User: The target is a putative pre-16S rRNA nuclease from Bacteroidota.

Target sequence: MGRILAIDYGLKRCGIAVTDVLGMIPGGLCTVATYTLEKFLSDYIAKEPIDLILVGYPRQMNGQESESMAKIRPFVEKLKKKYPDIPVEYEDERFTSVLAQRSIIEAGIPKMKRRNKGLVDEVSAVIILQSYLERKDYRSSF

Starting nanobody, numbered sequentially: QVQLQESGGGLVQAGGSLRLSCAASGNIIGFYSMGWYRQAPGKEREFVAAILILGTTYYADSVKGRFTISRDNAKNTVYLQMNSLKPEDTAVYYCASRGSDYWGQGTQVTVSS

This is the structural model for those sequences.
Amino acid sequence: MGRILAIDYGLKRCGIAVTDVLGMIPGGLCTVATYTLEKFLSDYIAKEPIDLILVGYPRQMNGQESESMAKIRPFVEKLKKKYPDIPVEYEDERFTSVLAQRSIIEAGIPKMKRRNKGLVDEVSAVIILQSYLERKDYRSSF
Amino acid sequence: QVQLQESGGGLVQAGGSLRLSCAASGNIIGFYSMGWYRQAPGKEREFVAAILILGTTYYADSVKGRFTISRDNAKNTVYLQMNSLKPEDTAVYYCASRGSDYWGQGTQVTVSS
């Protein structure tokens, strides 16, 4: 059994979330600068068992492919080549930023900390991971 | 860092109920998903229940309908209400955040026939 890792890929920053080693309880890990993401993943995967990597699939509200997807697609292909034994899947992240901000407010996080973009990115990654787990739970509930 | 402290365990007859509590350090419990694991003697640790960041709950099949996980963000506490307890529920129950990264000390639950 290994962790599930989720990435909220942004042009400047990436939010990272992981589960426990049983793949059941998601939590925020960190936010990293996008240009450091590959090194971060290399270091983390060397230390922790990862069974699945989820990458947020950003969509613009106007339906067009985002500028982020132009960078995300090559990144994912490079990741698949570097780690052929780890599946990499996209996860729909429409509304994850809105849901992340709502979650921070409902948790009672102070207003000044709520404006921290790294916090929002980290929580967005948790929501990506949670969305995947809910789809898995829905199927297994029966 | 997050520190977790479980309480509420004890000895109970089959069919009875217990409520476990997990107090977390800091005011961040609503920000992280929280869960319960249990470990019986000579067995591997197993998942019991989780409450996710948006309040969605998830249960192992063996406890669905009998156990309820909940969260009180103001008290920074997660609860596990255990009803209709069975001898096979006997275990040390651990509260966890982000799986095995943050664990409590555990609380013993013993269910007698």

Expert: All structures and binding outcomes here are computational predictions, not assay results.

User: The first round is G35T/S100L/D101V, in CDR1 and CDR3. The starting nanobody has no reliable placement, so its contacts are unknown. Would this make binding worse or better?

Expert: Worse, in the prediction. The variant has no reliable placement either, so contacts cannot explain why.

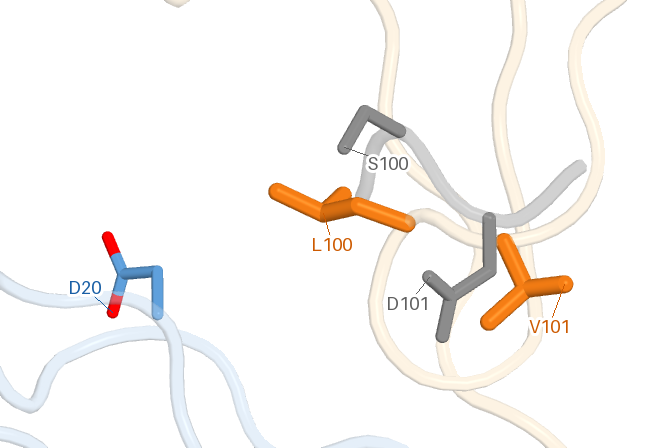
S100L/D101V near target Asp20, with the old binder overlaid on the new pose, old side chains gray, new ones orange and target residues blue. Here and below, any dashes link polar atoms that lie close in one sampled model; the text follows the consensus of the predictions, so the two can differ.

User: Does Y58R, replacing a CDR2 tyrosine with no defined contacts, strengthen or weaken the complex?

Expert: It strengthens the predicted complex greatly. Arg58 forms a salt bridge with target Asp137, hydrogen-bonds to the Met24 backbone and rests against Leu133. Its reach and positive charge probably anchor the binder. This becomes the template, the design that further replacements build on.

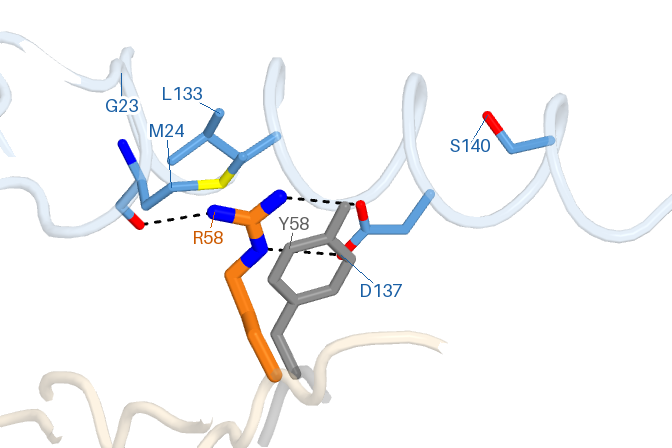
Y58R with target Met24, Leu133 and Asp137.

User: Binder Asn27 has no lasting contact, Tyr32 grazes target Ala107, Leu119 and Val123, and Thr56 hydrogen-bonds to Glu134. Is N27T/Y32V/T56E an improvement?

Expert: No, it is predicted to be a large step backward, with no dependable pose. Glu56 may repel target Glu134, though its effect is not isolated.

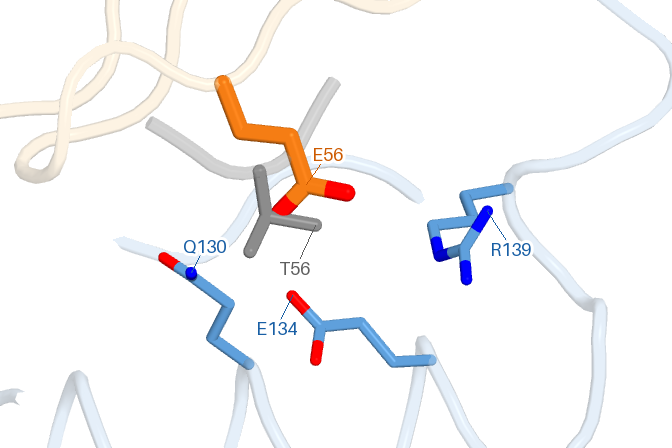
T56E with target Gln130, Glu134 and Arg139.

User: Binder Ser33 and Arg98 hydrogen-bond to the backbone of target Pro26 and Gly28, respectively. Is S33P/R98G a stronger binder?

Expert: Yes, far stronger by prediction, and it becomes the template. The pose shifts: Pro33 sits against target Pro26 and Val126, while Gly98 skims Val18 to Asp20 and Ile25 to Gly27. Framework Tyr37 gains target Asp20 and Met24, though some CDR contacts disappear. Removing the arginine's bulk may let the binder settle closer, but the replacements share the credit.

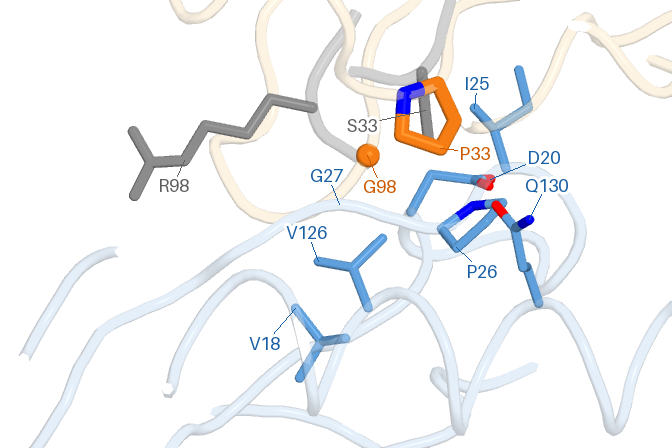
S33P/R98G with target Val18, Ile25, Pro26 and Val126.

User: Binder Ile53 contacts target Ile105, Val126 and Gln130, Thr56 hydrogen-bonds to Glu134, and Ser100 brushes Gly28. Would binding be better or worse after I53L/T56R/S100R?

Expert: Better, as modelled. Leu53 lies against target Val126, Ile127 and Gln130, keeping its backbone hydrogen bond to Gln130. Arg56 forms a salt bridge with target Glu134, and Arg100 pairs with Glu122 while hydrogen-bonding to the Gly28 and Leu29 backbone. Matching these acidic residues plausibly helps. All three replacements enter the template.

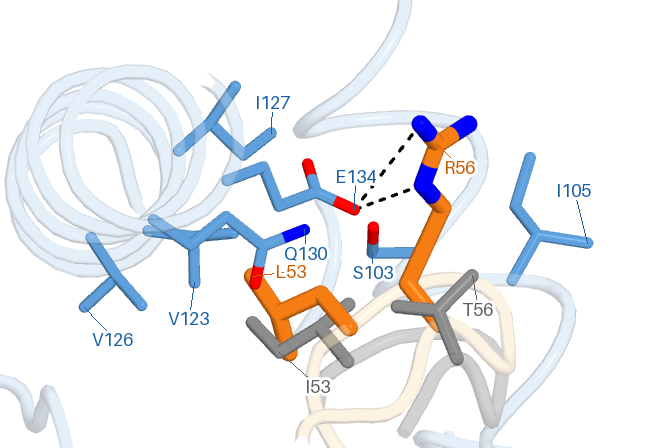
I53L/T56R with target Val126, Ile127, Gln130 and Glu134.

User: Binder Gly35 just reaches target Ile25, and Gly98 skims the stretches around Asp20 and Pro26. Is G35F/G98H worth pursuing?

Expert: No, it is expected to bind far worse, and no credible pose remains. Rings probably crowd spaces that suit glycine.

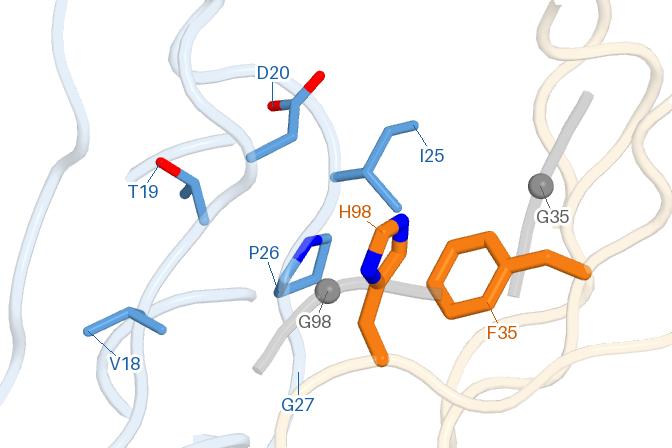
G35F/G98H with target Val18, Asp20, Ile25 and Pro26.

User: Binder Ser97, in CDR3, lightly touches target Asp20 and Ile25. Would S97T make binding worse or better?

Expert: Neither, by prediction. Thr97 makes the same faint contacts, so its extra methyl group seems to add little. The template keeps serine.

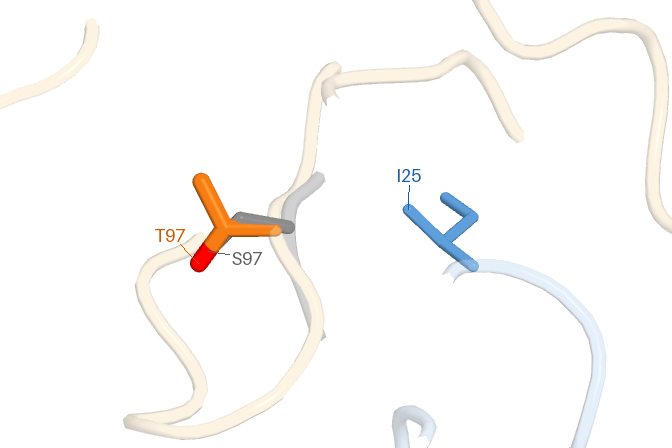
S97T beside target Ile25.

User: Binder Pro33 meets target Pro26 and Val126, Leu53 meets Val126, Ile127 and Gln130, and Gly98 lies near Asp20 and Ile25. Does P33T/L53I/G98P strengthen or weaken the complex?

Expert: It weakens the modelled complex. Thr33 hydrogen-bonds to the target's Pro26 backbone but loses Val126, Ile53 shifts toward Ile105, and Pro98 presses on Asp20 and Ile25. Binder Phe31 loses target Ala107, Ile109 and Val123, and that lost hydrophobic contact may be the cost.

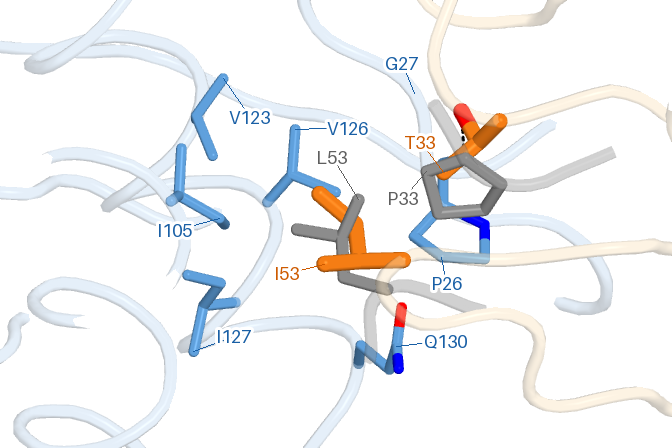
P33T/L53I with target Pro26, Ile105, Val126 and Ile127.

User: Binder Pro33 rests on target Pro26 and Val126, while Arg58 and Arg100 pair with Asp137 and Glu122. Is P33I/R58Y/R100S an improvement?

Expert: No, a predicted step backward. Ile33 keeps those contacts and adds target Ile25, but Tyr58 touches only Met24 and Ser100 has no lasting partner. Binder Tyr32 also loses its hydrogen bond to target Glu122. The missing salt bridges are the likeliest cause.

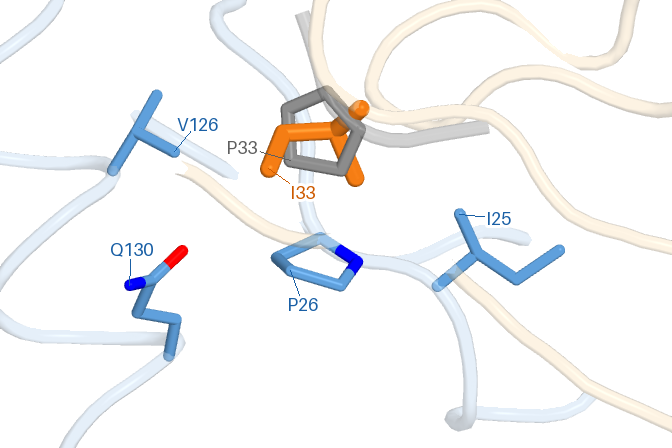
P33I with target Ile25, Pro26 and Val126.

User: P33T/R56T/G98R changes the binder's proline on target Pro26 and Val126, its arginine paired with Glu134, and its glycine near Ile25. Is this a stronger binder?

Expert: No, it is computed to be much weaker. Thr33 contacts target Ile25 and the Pro26 backbone, while Thr56 only grazes Gln130 and Glu134. Arg98 meets target Ile25 but brings its charge close to Arg3. Repulsion and the lost salt bridge may both contribute.

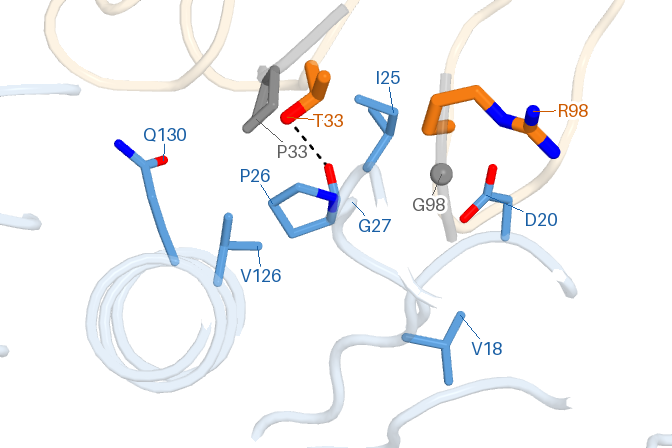
P33T/G98R with target Asp20, Ile25, Pro26 and Val126.

User: Binder Gly35 brushes target Ile25, Leu53 contacts Val126, Ile127 and Gln130, and Gly99 makes a backbone-to-backbone hydrogen bond with Val18. Better or worse after G35K/L53V/G99P?

Expert: Much worse, the prediction suggests, with no trustworthy placement. Proline lacks a backbone NH and could disrupt the bond to target Val18, and lysine may not fit at binder position 35. Neither is tested alone.

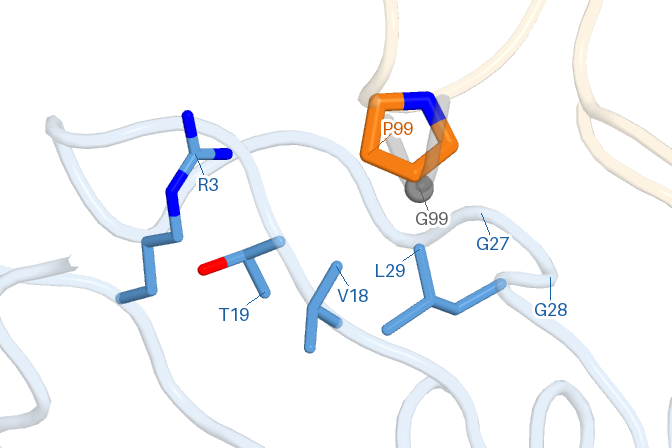
G99P with target Arg3, Val18 and Gly28.

User: Binder Ile28, in CDR1, has no persistent target contact. Is I28L worth pursuing?

Expert: Not for binding, which is predicted to be about unchanged. Leu28 reaches target Leu119, but the contact is probably too peripheral to matter. The template keeps isoleucine.

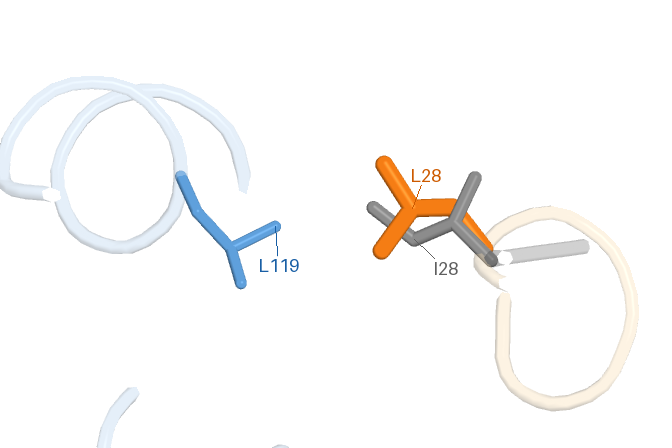
I28L beside target Leu119.

User: Binder Gly98 skims target Val18 to Asp20 and Ile25 to Gly27. Would G98H alone make binding worse or better?

Expert: Far worse, as computed. His98 contacts target Asp20 and Ile25, but binder Gly99 loses its hydrogen bond to Val18, and binder Tyr37 loses Met24. The side chain seems to wedge the surfaces apart, consistent with the poorer variants carrying proline or arginine here.

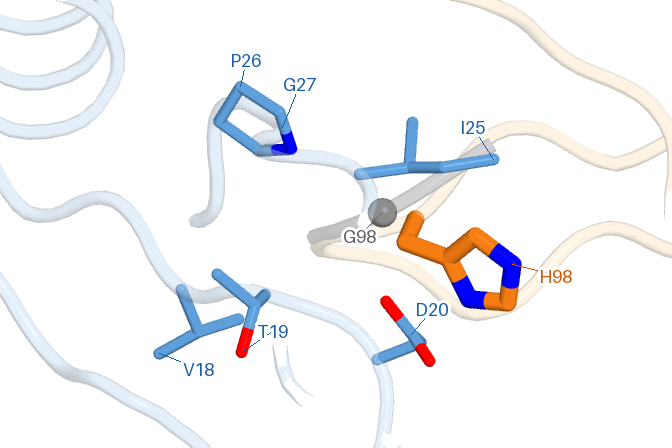
G98H with target Val18, Asp20 and Ile25.

User: Binder Arg56 pairs with target Glu134, and Arg100 with Glu122 and the Gly28 and Leu29 backbone. Does R56T/R100S strengthen or weaken the complex?

Expert: It weakens it in the model. Thr56 still hydrogen-bonds to target Glu134, but Ser100 makes no stable contact, and binder Gly99 loses its bond to Val18. The arginines apparently help as a pair, though their separate shares are unknown.

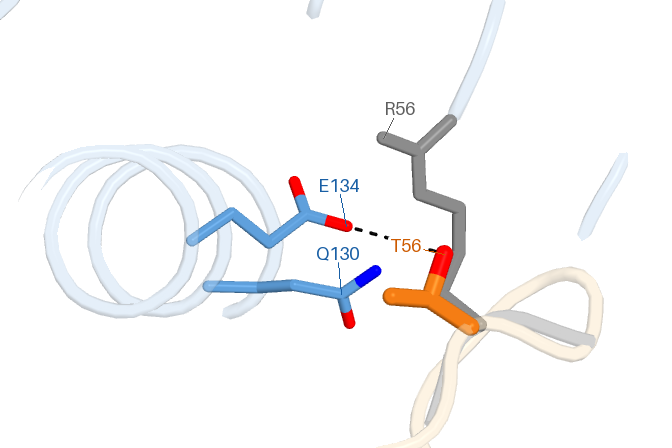
R56T with target Gln130 and Glu134.

User: Binder Leu54, in CDR2, lies against target Leu99, Arg102 and Ser103. Is L54N an improvement?

Expert: No, it is predicted to be on par. Asn54 hydrogen-bonds to target Ser103 and the Leu99 backbone, perhaps offsetting the lost nonpolar contact. The template keeps leucine.

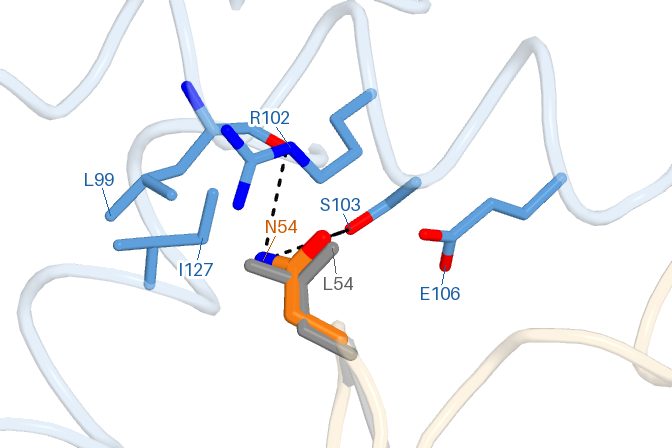
L54N with target Leu99, Arg102 and Ser103.

User: Which design is best overall, and what does this target want?

Expert: The template from round five, carrying S33P/I53L/T56R/Y58R/R98G/S100R, has a confidently modelled interface and is predicted to bind far better than the start.

Final sequence: QVQLQESGGGLVQAGGSLRLSCAASGNIIGFYPMGWYRQAPGKEREFVAAILLLGRTRYADSVKGRFTISRDNAKNTVYLQMNSLKPEDTAVYYCASGGRDYWGQGTQVTVSS

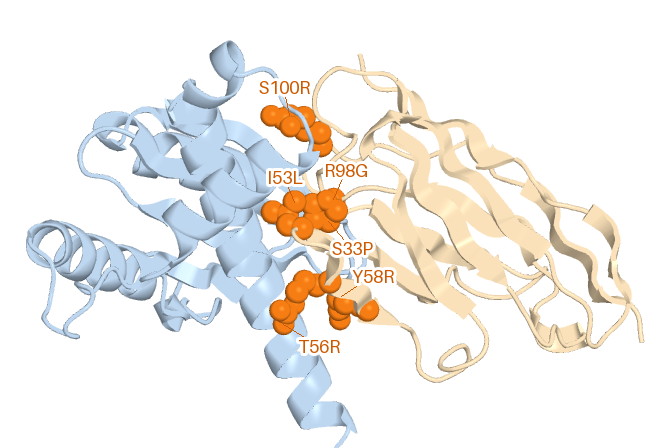
The final complex, with the target pale blue, the binder pale orange and changed side chains as orange spheres.

The predictions favor binder arginines facing the target's acidic residues: Arg58 at Asp137, the clearest single gain, with Arg56 at Glu134 and Arg100 at Glu122. Binder Asp101 pairs with target Arg3.

They also favor nonpolar contact, with binder Phe31, Tyr32, Pro33 and Leu53 against the target's helices and Pro26, and framework Tyr37 and Phe47 over its Met24 and Ile25. Binder position 98 does best as glycine, apparently letting Gly99 bond to target Val18. Positions 28, 54 and 97 tolerate the replacements tried, without gain.

The predictions argue against bulk at binder position 98 and against giving up the salt bridges. Less certainly, since these come only in combinations, they disfavor larger residues at 35, proline at 99 and an acid at 56.